# Reading the interface of a minibinder for a DUF222 protein

The target is a DUF222 domain-containing protein from Micromonosporaceae.

Target sequence: MTYLRGEALMPANVLHQPRVAFDAARTLVDVCAADDIFAWYGDQLAAVLGPSYQRDLLATRTELTRSQRVDIRNIETGKWRVKLEDVLRTRADIAERLHHLTQSATTRLARE

Starting binder: SDGETRRQASRLIESIQEVYARFGVLDDEGAAMVAYVESLRDNENLTAAERRALVELTLRLHEYFIAILEALAAQ

All structures and binding changes described here are computed predictions, and none has been confirmed by measurement.

## The helix 2 and helix 3 faces

The M33Y+A35S+L57M variant's predicted affinity is far lower than that of the starting design, our initial baseline. There, binder Met33 grazes target Arg81, while binder Ala35 rests on target Asn74 and Ile75, and binder Leu57 on target Val82. The variant has no reliable docked arrangement. Added bulk, a new hydroxyl or a more flexible chain could each disturb the fit, and their effects cannot be separated.

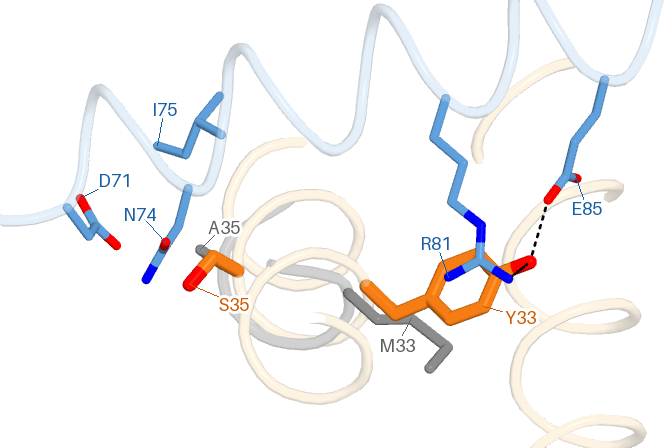
A35S and M33Y near target Asp71, Asn74, Ile75, Arg81 and Glu85, with old side chains gray, new ones orange and target residues blue. Each close-up shows one of several predicted models, with close polar atoms joined by dashes; only those that persist from model to model count as bonds in the text.

When it comes to A32H+E38N+R60H, predicted binding gets worse. In the baseline, binder Ala32 sits against target Thr77, and binder Glu38 lies near the similarly charged target Asp71. Binder Arg60 forms a salt bridge with target Glu85, despite target Arg81 and Arg89 close by. The variant's placement is uncertain, so crowding at position 32 and loss of that bridge are only possible explanations.

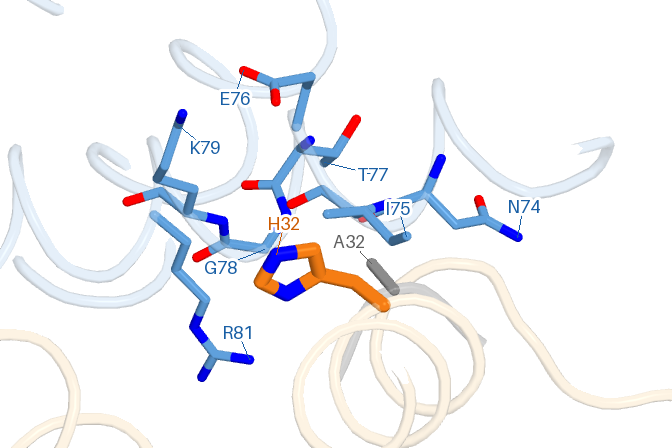
A32H laid onto the earlier pose, with target Asn74, Ile75, Thr77 and Arg81 among its surroundings.

## Around the edges

Q17R+F65Y is expected to leave the binder holding the target more tightly. Neither binder position, 17 on helix 1 or 65 on helix 3, touches the target consistently before or after. The binder shifts its position, but direct contacts do not explain the gain. Both mutations enter the baseline.

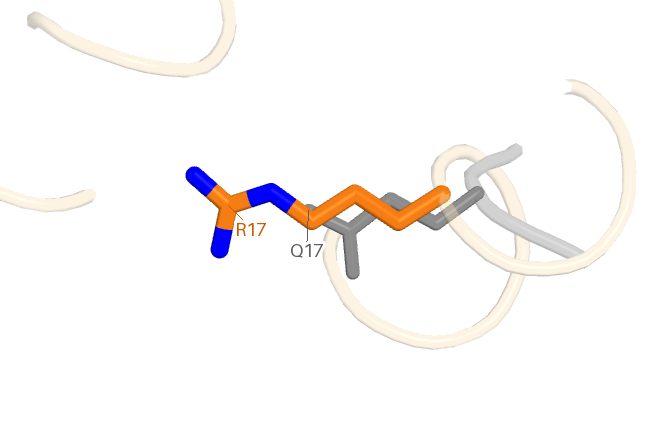
Q17R on the binder, with no target residue near enough to draw.

The Y64R variant's computed affinity is about the same as the baseline's. Neither tyrosine nor arginine makes a lasting target contact from this helix 3 position, which may be why such different chemistry is tolerated. Tyr64 stays.

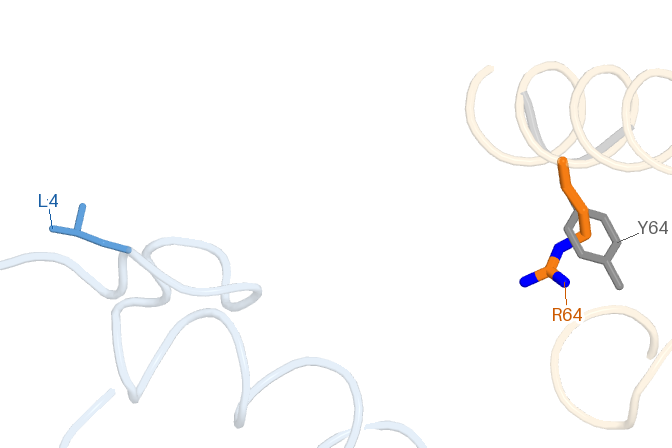
Y64R shown with target Leu4.

With E38Q+N43S, modelled binding gets worse. Binder Gln38 removes the negative charge near target Asp71 and makes no stable contact in its place. Binder position 43, in a loop, is out of contact either way. Relieving repulsion ought to help, so the contacts leave this loss unexplained.

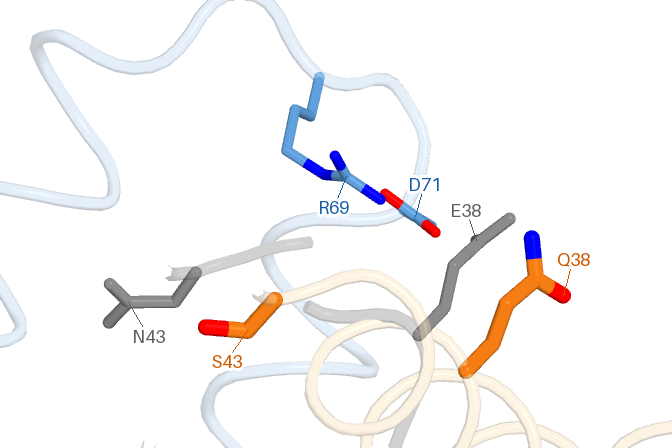
E38Q and N43S shown with target Arg69 and Asp71.

## The Val82 patch and the end of helix 2

L57K is predicted to leave the binder gripping the target far less tightly. Binder Leu57 makes a hydrophobic contact with target Val82, and with lysine there, no dependable pose emerges. This single mutation suggests that the patch needs a well-fitting nonpolar partner, since burying a charge against valine is costly.

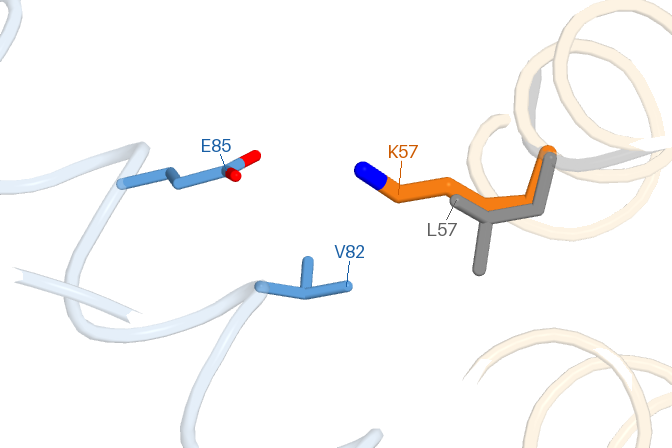
L57K laid onto the earlier pose beside target Val82 and Glu85.

The D42A variant's predicted affinity is lower than the baseline's. Binder position 42, at the end of helix 2, has no persistent target contact as either residue, yet the pose moves. The aspartate may matter to the binder's own structure or overall charge, though the contacts cannot tell us.

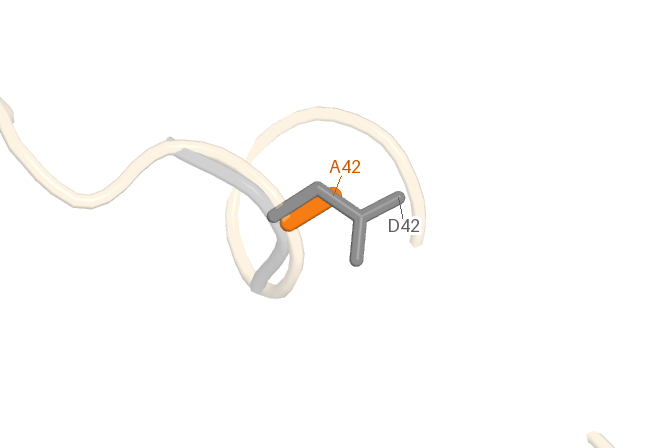
D42A with the old binder laid onto the new pose and no target residue close enough to show.

As for D42K+L57F+E70D, computed binding gets much worse, and the docking becomes uncertain. Binder Asp42 and Glu70 have no regular target partners in the baseline, whereas Leu57 covers target Val82. Methionine, lysine and phenylalanine at 57 have now all appeared in large predicted losses, hinting that leucine's shape matters along with its greasiness. Only lysine was tested alone, however.

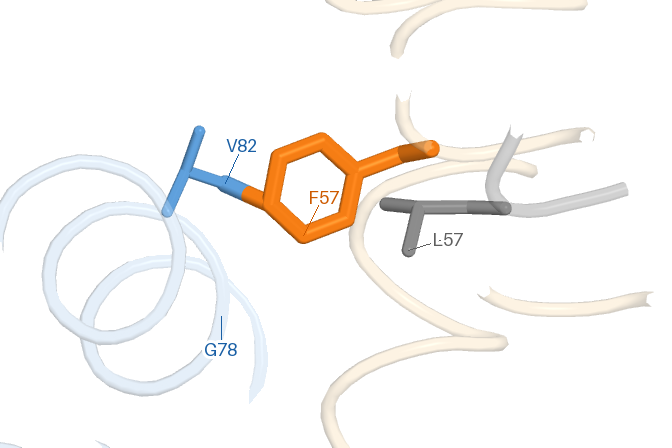
L57F beside target Gly78 and Val82.

## The charges around Arg81 and Glu85

E29R leaves the binder with a much weaker predicted hold. Binder Glu29, on helix 2, lies against target Phe22 and Arg81 and forms a salt bridge with that arginine. The variant finds no convincing placement, probably because reversing the charge turns attraction into repulsion.

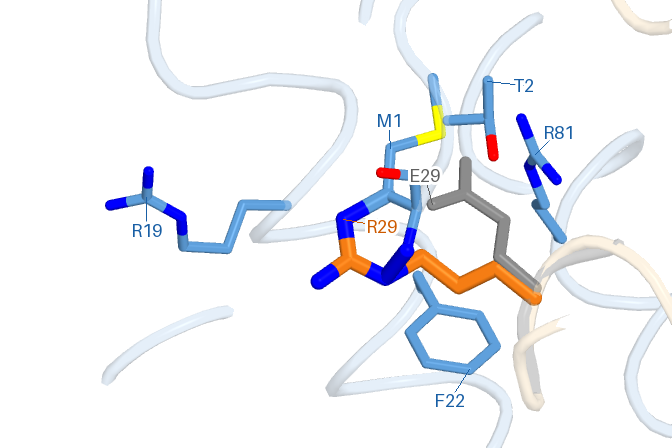
E29R with target Arg19, Phe22 and Arg81 among the residues drawn.

The G3L+R60A+Y64R variant's modelled affinity is higher than the baseline's. Binder Ala60 gives up the salt bridge to target Glu85 but also removes a positive charge near target Arg81 and Arg89. Binder positions 3 and 64 remain without consistent contacts. The pose adjusts, bringing binder Met33 against target Arg81 and binder Glu29 near the like charge of target Glu85.

Y64R alone made little difference, so the gain seems to need at least one of the other mutations. Reduced repulsion at 60 is plausible, and leucine also favors a helix more than glycine does. All three are carried forward.

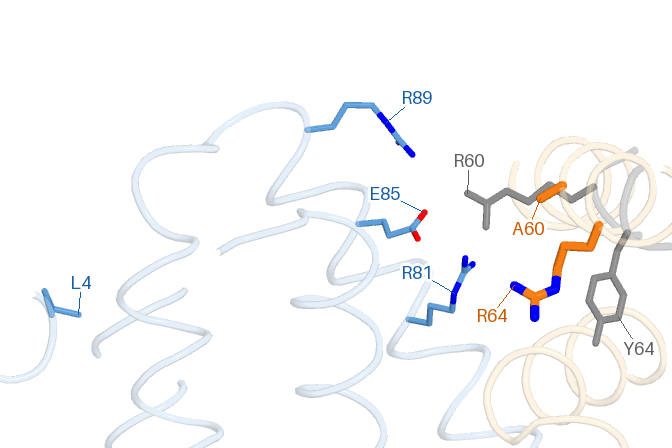
R60A and Y64R shown with target Leu4, Arg81, Glu85 and Arg89.

## Helix 2 along the target surface

When it comes to A35G+E56Q, predicted binding gets far worse. Glycine removes the methyl group that binder Ala35 sets against target Asn74 and Ile75, and may loosen helix 2. Glutamine neutralizes binder Glu56, which sits near the negative target Asp86. With no trustworthy pose, the cause is unresolved, though lost packing is the more natural suspect.

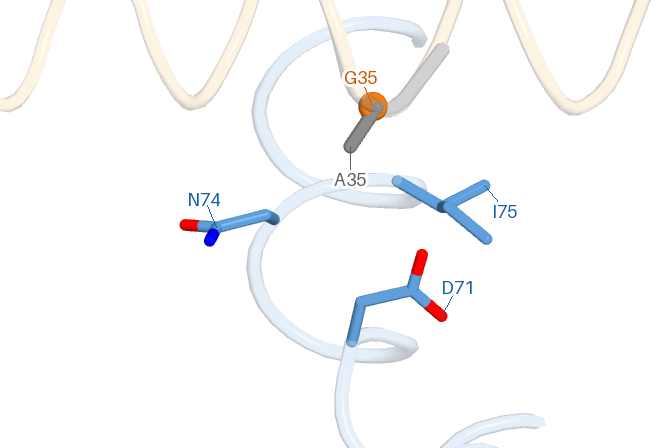
A35G laid onto the earlier pose near target Asp71, Asn74 and Ile75.

S39H is expected to leave the binder attached about as tightly as before. Binder Ser39 leans on target Ile75, and histidine does the same. There appears to be room for a ring here but little reward for it, so the baseline keeps serine.

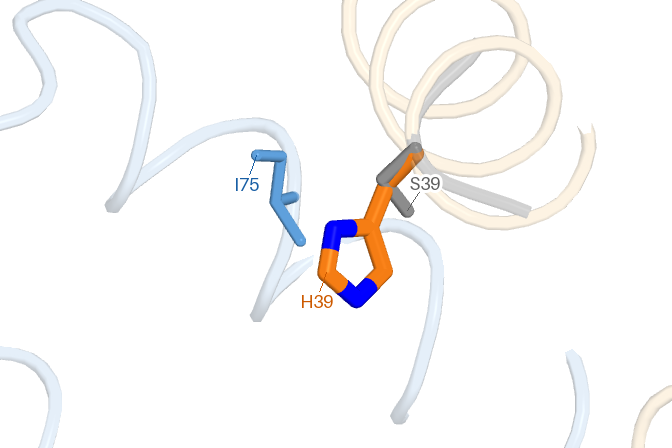
S39H beside target Ile75, with the old binder laid onto the new pose.

The E29Q+A53S variant's computed affinity is far below the baseline's. Binder Gln29 still lies against target Phe22 and Arg81 but cannot form the salt bridge, and binder Met33 loses its contact with Arg81. Binder position 53 only brushes target Val82 either way. Like-charge encounters with target Glu85 and Asp86 disappear, without rescuing the variant. Together with E29R, this points to the negative charge at 29 as important, although A53S may contribute.

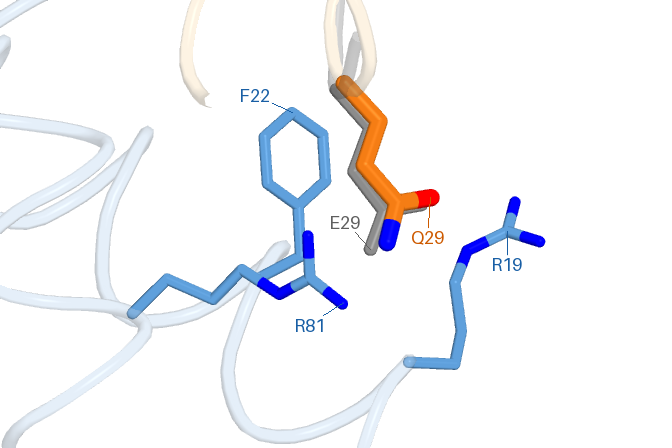
E29Q beside target Arg19, Phe22 and Arg81.

With D28Q+A32E, modelled binding gets much worse. Binder Asp28 only skims target Phe22 and Arg26, while Gln28 hydrogen bonds to target Asn74. Binder Glu32 keeps alanine's contact with target Thr77, adds Asn74 and forms a salt bridge with Arg26. Meanwhile, binder Met33 comes off target Arg81.

New polar contacts evidently guarantee nothing. Both variants that enlarge Ala32 fare worse, so a small residue may let helix 2 sit closer, but neither isolates that change.

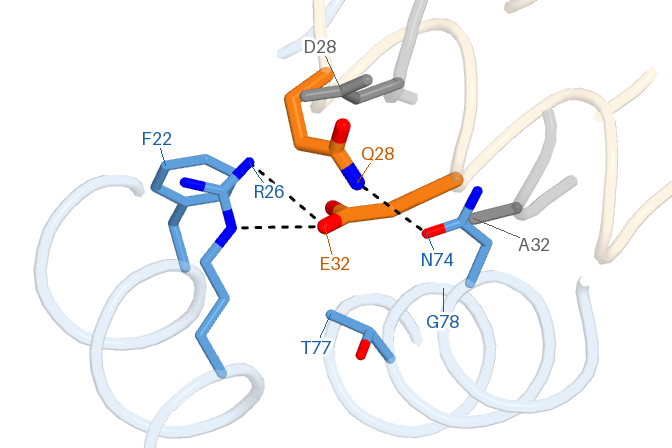
A32E and D28Q among target Phe22, Arg26, Asn74, Thr77 and Gly78.

## Behind the interface and along helix 3

L40I is predicted to leave the binder holding the target far more tightly. Neither leucine nor isoleucine at this helix 2 position makes sustained contact with the target, but the binder settles differently. Its Ala32 gains target Asn74, its Leu57 gains target Asp86, and its Leu61 gains target Val82. Binder Glu29 stops packing against target Arg81, though their salt bridge survives. Repulsive pairings of binder Glu29 with target Glu85 and binder Glu56 with target Asp86 also vanish.

Isoleucine branches closer to the backbone, which may alter how the binder's helices nest and present their faces. L40I joins the baseline.

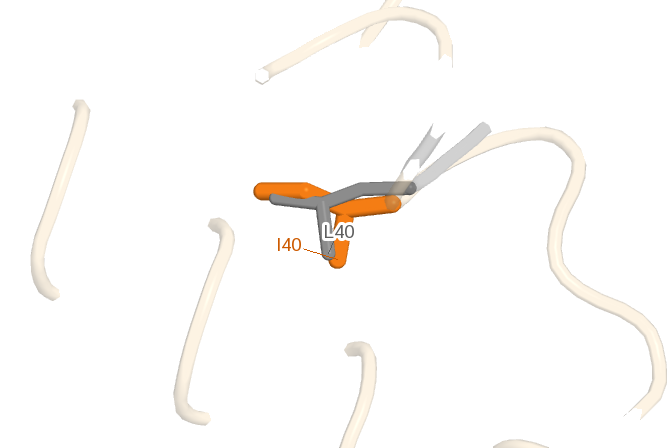
L40I within the binder, with no target residue near enough to draw.

The A60R+R64Y+Y65F variant's predicted affinity is far lower than the baseline's. These mutations restore the starting residues on part of helix 3 that now engages the target. Binder Arg64 hydrogen bonds to target Gln17 and lies against target Arg89, and binder Tyr65 rests on target Pro18. The reversions lose all of this.

Where binder Ala60 just grazes target Arg89, Arg60 packs and forms a salt bridge with target Glu85, but again crowds the positive Arg81 and Arg89. The pose moves, separating binder Leu57 from target Asp86 and binder Leu61 from target Val82 and Glu85. The regained bridge apparently cannot cover these combined costs.

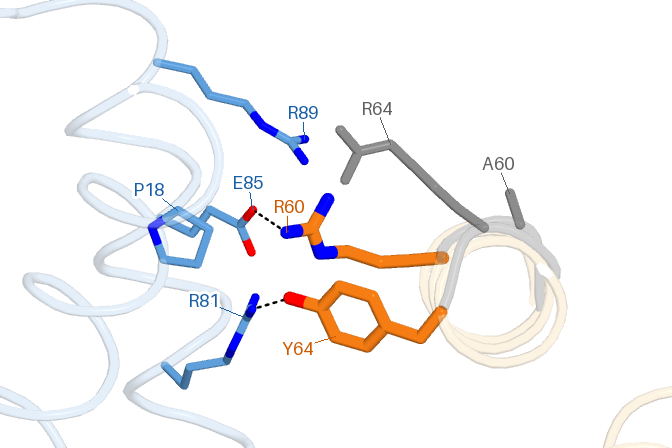
A60R and R64Y near target Pro18, Arg81, Glu85 and Arg89, with the old binder laid onto the new pose.

As for Y65R, computed binding gets worse. Binder Arg65 retains the contact with target Pro18 but brings a positive charge near target Arg81. Binder Met33 picks up target Val82, to no net benefit. Tyrosine probably suits this spot because its ring can cover proline without electrostatic repulsion, and it stays.

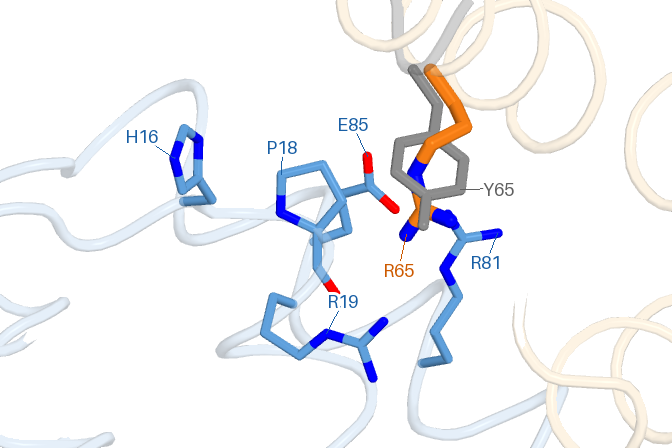
Y65R beside target His16, Pro18, Arg19, Arg81 and Glu85.

## What this target wants

The best design carries G3L+Q17R+L40I+R60A+Y64R+F65Y. It has a confidently modelled interface and is predicted to bind far better than the start.

Final binder: SDLETRRQASRLIESIREVYARFGVLDDEGAAMVAYVESIRDNENLTAAERRALVELTLALHERYIAILEALAAQ

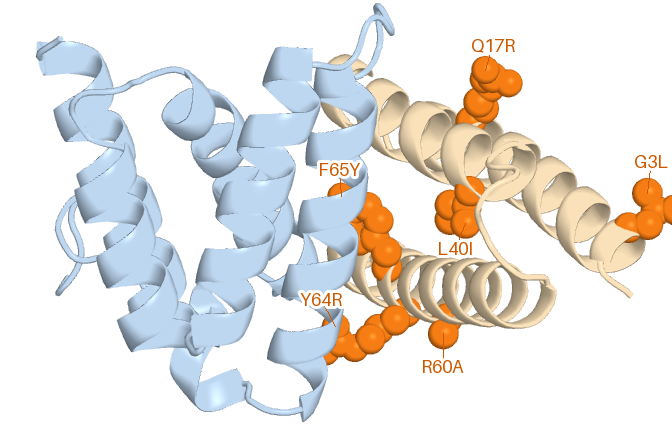
The final complex, with the target pale blue, the binder pale orange and side chains that differ from the start as orange spheres.

On binder helix 2, the predictions favor an acidic Glu29 paired with target Arg81 and, less certainly, small alanines at 32 and 35 against target Asn74, Ile75 and Thr77. In the final model, binder Asp28 also pairs with target Arg26, and binder Met33 lies on Arg81. Binder Tyr36, never varied, covers target Gly78, Lys79 and Val82. Behind this face, isoleucine is strongly preferred to leucine at 40.

On helix 3, they favor hydrophobic Leu57 on target Val82, joined there by the untested Leu61. The preferred combination beyond these is a small, neutral Ala60, an Arg64 that reaches target Gln17, and Tyr65 on target Pro18, where binder Ile68 also rests.

The predictions argue against positive charge facing target Arg81 from binder positions 29, 65 and probably 60, and against lysine at 57 or alanine at 42. They also caution against buying a salt bridge at the expense of packing nearby.